Interviewer: The target is the molybdopterin synthase sulfur carrier subunit from the TACK group.

Target sequence: MKILVEVYGVLREIMGWKKMTYKVEDGLTVASLLDLILEEYPKARDVILEGGAVKDYVKVLIDGRDFRFIEGLKTKLRDGSVVSIFPPAGGG

Starting nanobody, numbered sequentially along its chain: QLQLVESGGGLVQAGGSMRLSCAASGTISGYSFGWHRQAPGKQRELVAKIGRRAEIYDDSVKGRFTISRDNTKNTVYLQMNSLKVEDTAVYYCAAALFGSDEFDYWGQGTQVTVSS

Structure prediction before any mutation:
Amino acid sequence: MKILVEVYGVLREIMGWKKMTYKVEDGLTVASLLDLILEEYPKARDVILEGGAVKDYVKVLIDGRDFRFIEGLKTKLRDGSVVSIFPPAGGG
Amino acid sequence: QLQLVESGGGLVQAGGSMRLSCAASGTISGYSFGWHRQAPGKQRELVAKIGRRAEIYDDSVKGRFTISRDNTKNTVYLQMNSLKVEDTAVYYCAAALFGSDEFDYWGQGTQVTVSS
Repeated sequence: MKILVEVYGVLREIMGWKKMTYKVEDGLTVASLLDLILEEYPKARDVILEGGAVKDYVKVLIDGRDFRFIEGLKTKLRDGSVVSIFPPAGGG
Repeated sequence: QLQLVESGGGLVQAGGSMRLSCAASGTISGYSFGWHRQAPGKQRELVAKIGRRAEIYDDSVKGRFTISRDNTKNTVYLQMNSLKVEDTAVYYCAAALFGSDEFDYWGQGTQVTVSS
């Protein structure tokens, strides 16, 4: 399946792009997507995660909805999903 | 040191197809690969990347370009279909160790020219 990943703030500097289409296995979860992103961009780990959890001030939107209001890290992505990742505001 | 040599570039008419190859001097199974391109007067940009579990594509080439790899031949490919004049650039193959955020190994580049 194909998903669109959009990144914001400092994540743009770390990854070197604003948005990319990811071709991934069907039924990928938000957790699995973050894992494969952080494998390729390890400097983003401390921006996104604390103690293996997504930081409270980091937003992960699935088609405009916060993943925490869906099924959190277990949320399954679909073909054509748009995943937007916002780091903490103010460099923090 | 991993050495990368691109081939398969040349002149093609718009709407045509071309396949680039990137031959590596050693085993590639521990690396992610990216195809980057640089048009005259522009900065080098990532076009496609193949990692362990994902392929990623710039919006300008999605649905037209496909990155692939053959670990048994130590070769990475870029299949380019439905070529446009704006795809004209020098195309570079680059490799990064898994877990690295930098491409440490670069080829010399191969010219792709798309004529209308």

Designer: All structures and binding changes here are a model's predictions, not measurements.

Interviewer: Would a mutant with E55S and I56N be preferred over the starting nanobody, our parent sequence, for engaging the target?

Designer: No, the parent sequence is predicted to bind far better. In its CDR2, Glu55 pairs backbone to backbone with target Lys23, while Ile56 rests against target Met20 and Tyr22. The mutant cannot be placed reliably. A polar asparagine may suit that hydrophobic patch poorly, but the effects of the two changes can't be separated.

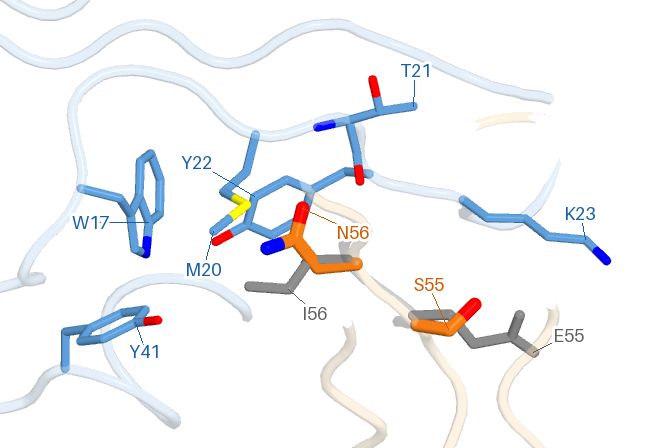
E55S and I56N on the parent's pose near target Met20, Tyr22 and Lys23, with old side chains gray, new ones orange and target residues blue. Throughout, dashed lines are the polar contacts of just the one model drawn; some don't hold up in repeat predictions, and the text doesn't count them.

Interviewer: I only have budget for mutants expected to improve binding. Does I56V with D101Y qualify?

Designer: It doesn't; predicted binding falls sharply, and the pose is uncertain. Valine shortens the side chain that meets target Met20 and Tyr22. In CDR3, tyrosine puts a large ring where Asp101 lies against target Tyr41, Pro42 and Lys43. Looser packing, crowding or both could be responsible.

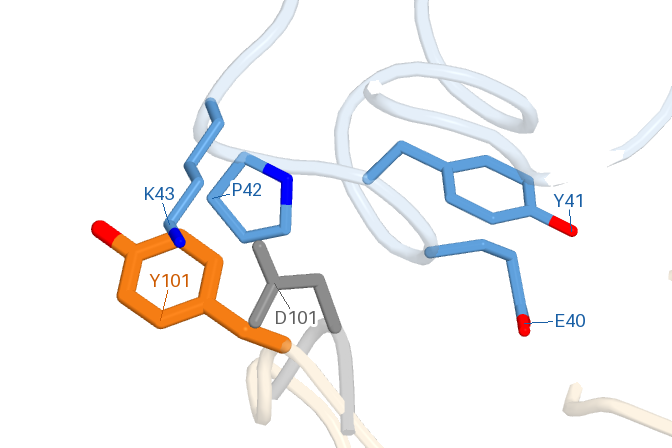
D101Y beside target Glu40, Tyr41, Pro42 and Lys43.

Interviewer: With R52Y and G99F, would the binder hold the target more firmly?

Designer: No, much less firmly in the model, which finds no dependable pose. Binder Arg52 forms a salt bridge with target Glu39 that tyrosine cannot make. Binder Gly99 only grazes target Glu39 and Pro42, and phenylalanine may not fit there.

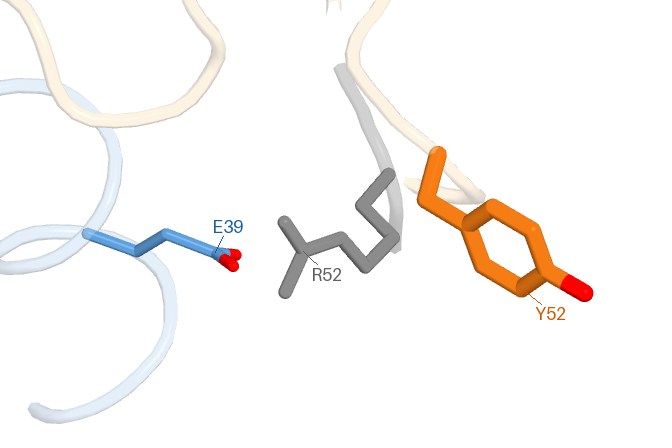
R52Y overlaid on the parent's pose, next to target Glu39.

Interviewer: True or false: G51R with D101Y would cost the binder some of its predicted binding.

Designer: True, a great deal is predicted to be lost, along with any clear placement. Binder Gly51 just brushes target Glu40. Arginine offers a complementary charge, but may need more room than glycine leaves. The tyrosine at binder position 101 could equally be the cause.

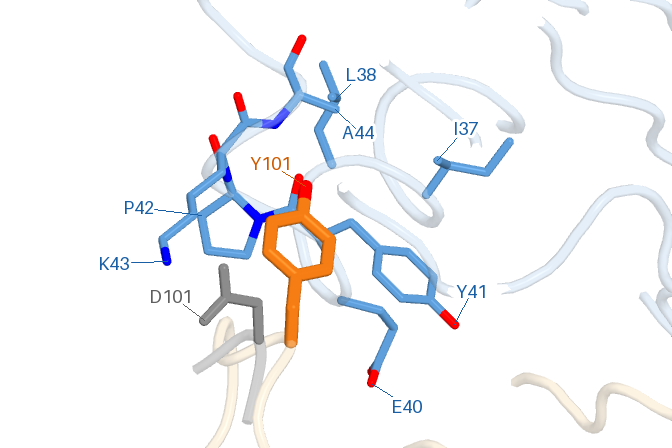
D101Y laid onto the parent's pose, among target Tyr41, Pro42, Lys43 and Ala44.

Interviewer: Would E55I alone be preferred over the parent sequence?

Designer: No, the parent sequence binds far better in the prediction. Its Glu55 lies along target Lys23, but their hydrogen bond runs between backbones, so isoleucine could in principle keep it. The mutant nevertheless has no trustworthy pose, and the contacts don't explain why.

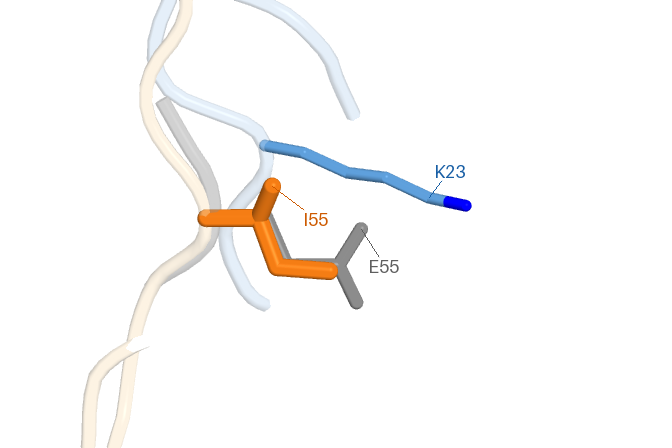
E55I next to target Lys23.

Interviewer: Does G51K with A54L earn a place in my budget?

Designer: It doesn't; computed binding drops steeply, leaving the docking uncertain. Both changes enlarge small CDR2 residues, Gly51 near target Glu40 and Ala54 against target Tyr22. This loop may sit too close to the target to take the extra bulk.

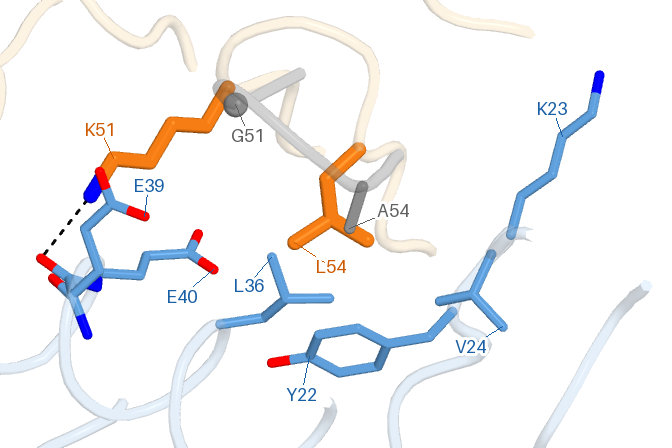
G51K and A54L with target Tyr22, Leu36, Glu39 and Glu40.

Interviewer: Would R53D with I56Y give the binder a firmer hold?

Designer: No, a far weaker one is predicted, with no settled pose. Binder Arg53 makes a salt bridge with target Glu25 and leans on target Leu36, so aspartate could turn attraction into repulsion. Tyrosine may also be too large for the space binder Ile56 occupies beside target Met20 and Tyr22.

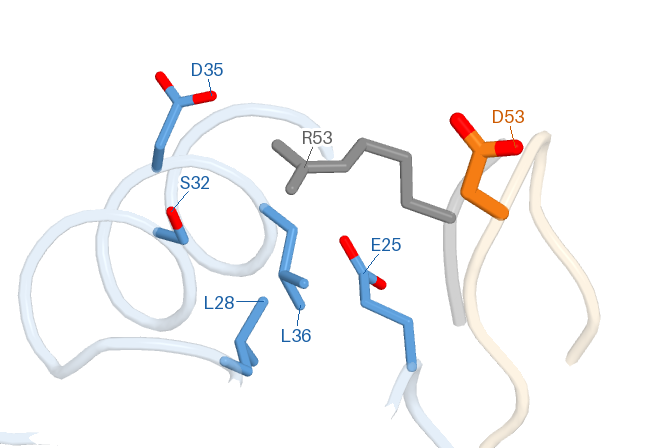
R53D on the parent's pose, near target Glu25, Asp35 and Leu36.

Interviewer: True or false: K49N with R53S would cost some binding.

Designer: True, the modelled loss is large, and the mutant's position is unclear. Binder Lys49 pairs with target Glu40, and binder Arg53 with target Glu25. Neutral replacements can form neither salt bridge, which suggests that positive charge matters opposite this acidic surface, though neither change is tested alone.

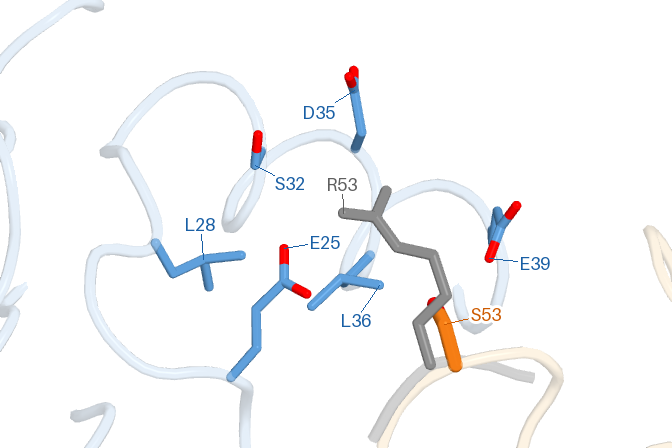
R53S with target Glu25, Asp35, Leu36 and Glu39.

Interviewer: Would you favor A54D with F98W over the parent sequence?

Designer: No, the parent sequence is expected to bind far better, and the mutant has no convincing pose. Aspartate puts a charge where binder Ala54 touches target Tyr22, close to target Glu40. Binder Phe98 only skims that glutamate, and tryptophan is bulkier still. Repulsion and crowding are both plausible.

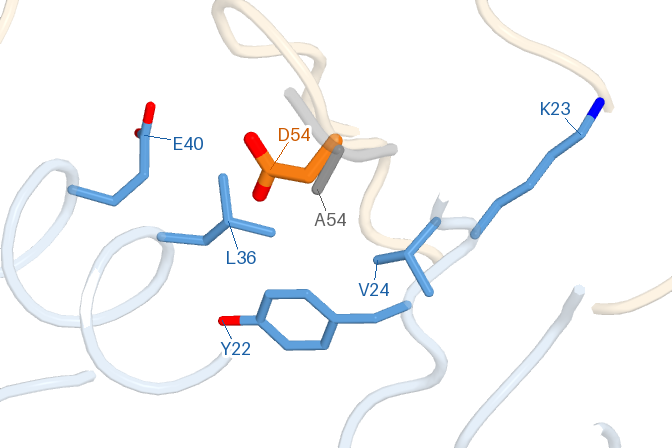
A54D near target Tyr22, Leu36 and Glu40.

Interviewer: If I pay only for improvements, does E55F with D101W qualify?

Designer: It doesn't; predicted binding goes far down. Large aromatics replace the binder acids that lie against target Lys23 and against target Tyr41, Pro42 and Lys43. Without a reliable pose I can't assign blame, although every mutant so far with a ring at binder position 101 fares badly.

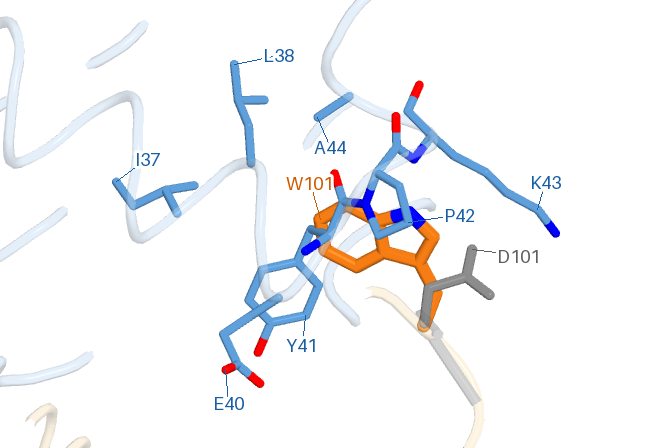
D101W superimposed on the parent's pose, beside target Tyr41, Pro42 and Lys43.

Interviewer: Given G51N and Y57W, would the binder grip more firmly?

Designer: No, far less firmly by prediction, and its placement is doubtful. Binder Tyr57 bonds to target Thr21 through the backbone, which tryptophan could also do. The larger ring might interfere, or binder position 51, near target Glu40, might need glycine's small size and flexibility.

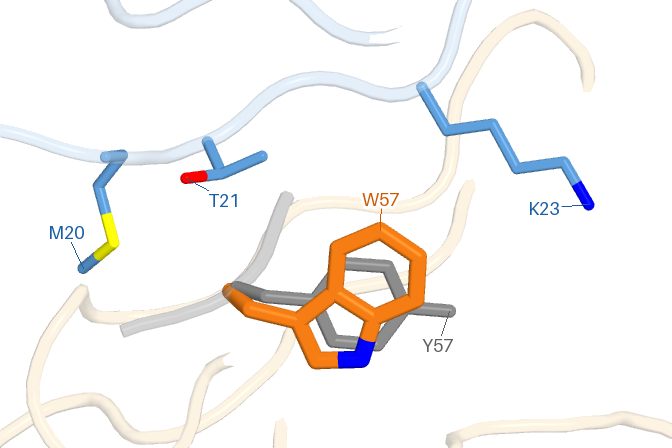
Y57W alongside target Met20, Thr21 and Lys23.

Interviewer: True or false: G99E would give up some binding.

Designer: True, predicted binding is lost, though less drastically than in the earlier mutants. Binder Gly99 makes glancing contact with target Glu39 and Pro42. The new pose is uncertain, but a glutamate there could be repelled by that acid or restrict the loop's shape.

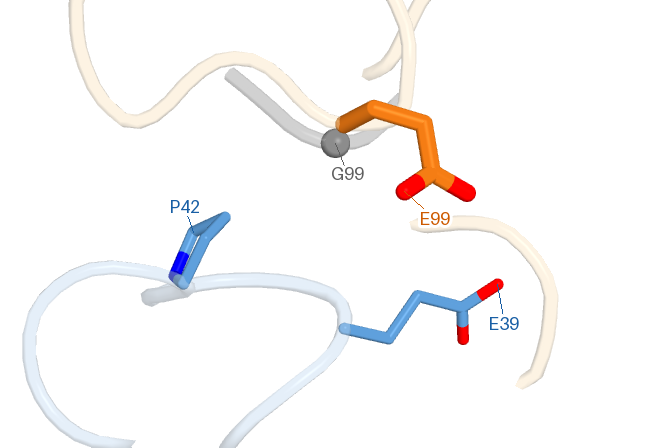
G99E near target Glu39 and Pro42.

Interviewer: Would S32N be preferred for engaging the target?

Designer: No, the parent sequence is computed to bind better. In CDR1, Ser32 forms a hydrogen bond with target Glu40. Asparagine can donate hydrogen bonds too, but its longer reach may spoil the geometry. The model offers no firm pose to check that against.

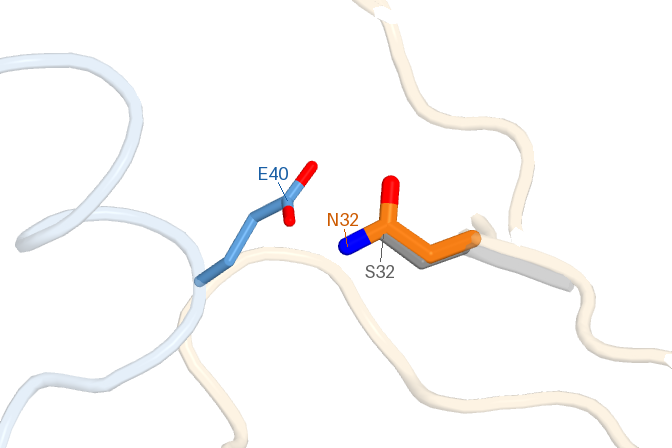
S32N beside target Glu40.

Interviewer: And does S32D qualify for my budget?

Designer: It doesn't; expected binding drops a long way, again without a clear pose. Aspartate replaces serine's hydroxyl with a negative charge next to target Glu40. Together, these single changes suggest that binder position 32 suits a small, neutral hydrogen bond donor.

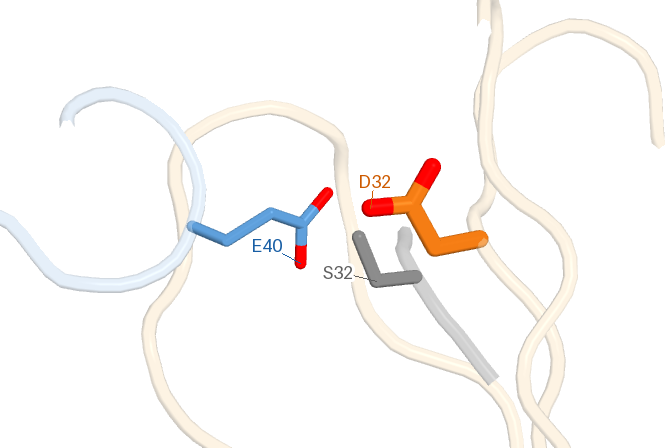
S32D beside target Glu40.

Interviewer: With D101N, would the binder hold on more firmly?

Designer: Yes, more firmly in the prediction. Binder Asp101 rests against target Tyr41, Pro42 and Lys43. Asn101 stays against target Tyr41 and Lys43 and adds hydrogen bonds to the target backbone at Ile14 and Lys43. The likely reason is that an amide of almost the same size can donate to backbone carbonyls, which a charged aspartate cannot. D101N joins the parent sequence.

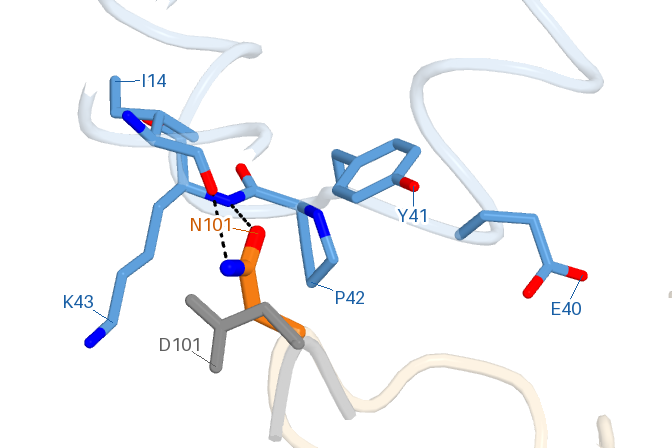
D101N with target Ile14, Tyr41, Pro42 and Lys43.

Interviewer: True or false: adding D58L and F98G would cost some binding.

Designer: True, the predicted loss is large. Binder Asp58 sits against target Met20, whereas Leu58 hardly reaches it, and Gly98 gives up phenylalanine's light touch on target Glu40. Elsewhere, binder Ser32 loses its hydrogen bond to target Glu40, while binder Ala54 and Asn101 stop packing against target Tyr22 and Lys43, respectively. Such scattered losses suggest that one or both changes shift the whole interface.

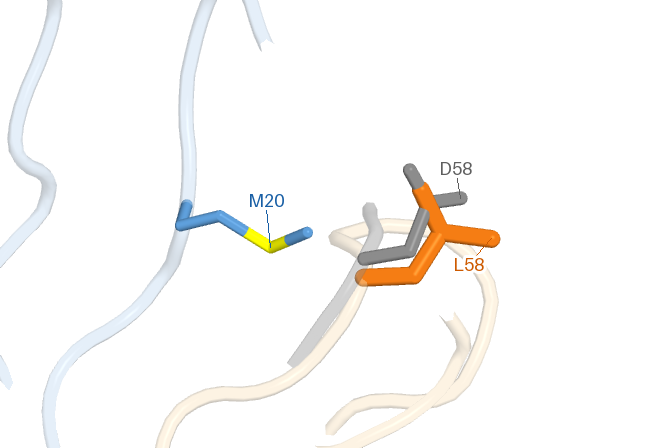
D58L next to target Met20.

Interviewer: Would I56L with L97P be preferred over the parent sequence?

Designer: Yes, it is predicted to bind far better, and both changes enter the parent sequence. Binder Leu56 covers target Trp17, Met20 and Tyr22, just as Ile56 does once D101N is present. Binder position 97 has no lasting target contact before or after, and binder Ala54 loses its contact with target Tyr22. The contacts therefore don't explain the gain. Leucine may fit the patch better, or proline may steady CDR3.

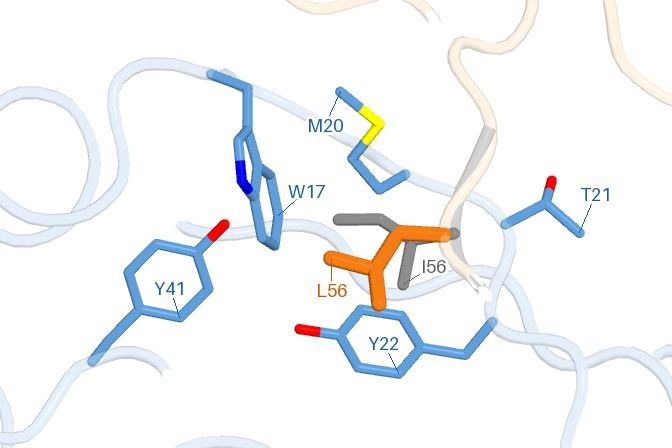
I56L among target Trp17, Met20, Tyr22 and Tyr41.

Interviewer: Does E55I with A96G qualify as an improvement?

Designer: It qualifies; predicted binding goes up, and both changes are kept. Binder Ile55 retains glutamate's backbone bond and packing with target Lys23, while binder position 96 makes no steady contact either way. Binder Arg53 gains a salt bridge with target Asp35, and binder Ala54 settles against target Glu40, though binder Asp59 stops packing against target Lys19. Since E55I alone does badly in the starting sequence, its effect may depend on A96G or on the changes already carried forward.

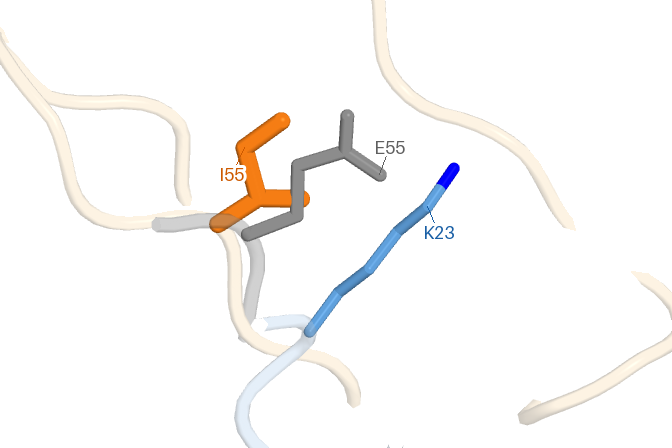
E55I alongside target Lys23.

Interviewer: Which design comes out best overall?

Designer: The one carrying E55I, I56L, A96G, L97P and D101N. It is predicted to bind far better than the starting nanobody, and its interface is modelled with confidence.

Its sequence: QLQLVESGGGLVQAGGSMRLSCAASGTISGYSFGWHRQAPGKQRELVAKIGRRAILYDDSVKGRFTISRDNTKNTVYLQMNSLKVEDTAVYYCAAGPFGSNEFDYWGQGTQVTVSS

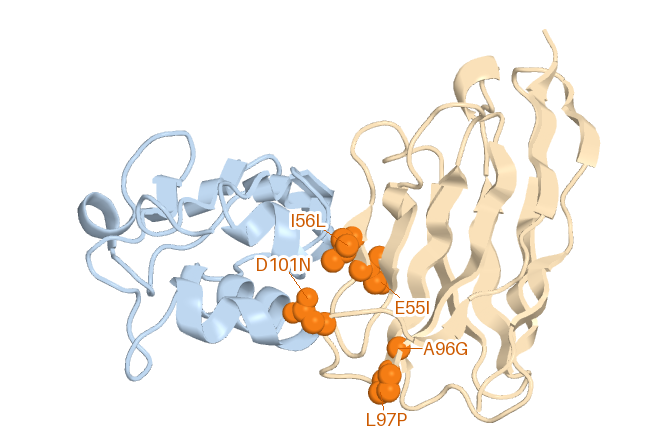
The whole final complex, with the target pale blue, the binder pale orange and the side chains that differ from the start as orange spheres.

Interviewer: So what does this target want from a binder?

Designer: The predictions favor positive charges and hydrogen bond donors facing its acidic helix. In the final design, binder Lys49 pairs with target Glu40, binder Arg52 with target Glu39, and binder Arg53 with target Asp35 and Glu39. The small hydroxyl of binder Ser32 also reaches target Glu40.

Along the target's strand, they favor backbone pairing from binder positions 55 and 57 to target Lys23 and Thr21, with an aliphatic side chain such as binder Leu56 over target Met20 and Tyr22. Binder Leu46 and Asp58 also rest on that methionine. In CDR3, they favor a compact amide at position 101 that can bond to the target backbone, while neighboring binder Glu102 forms a salt bridge with target Lys43.

They argue against acids at binder positions 32 and 99. Less certainly, because the evidence comes from paired changes, they argue against removing CDR2's positive charges, enlarging binder Gly51 or Ala54, or putting an aromatic ring at binder position 101. Binder Gly96 and Pro97 accompany predicted gains without steady target contact, so loop shape may matter too, and a change is best judged in the sequence that will carry it.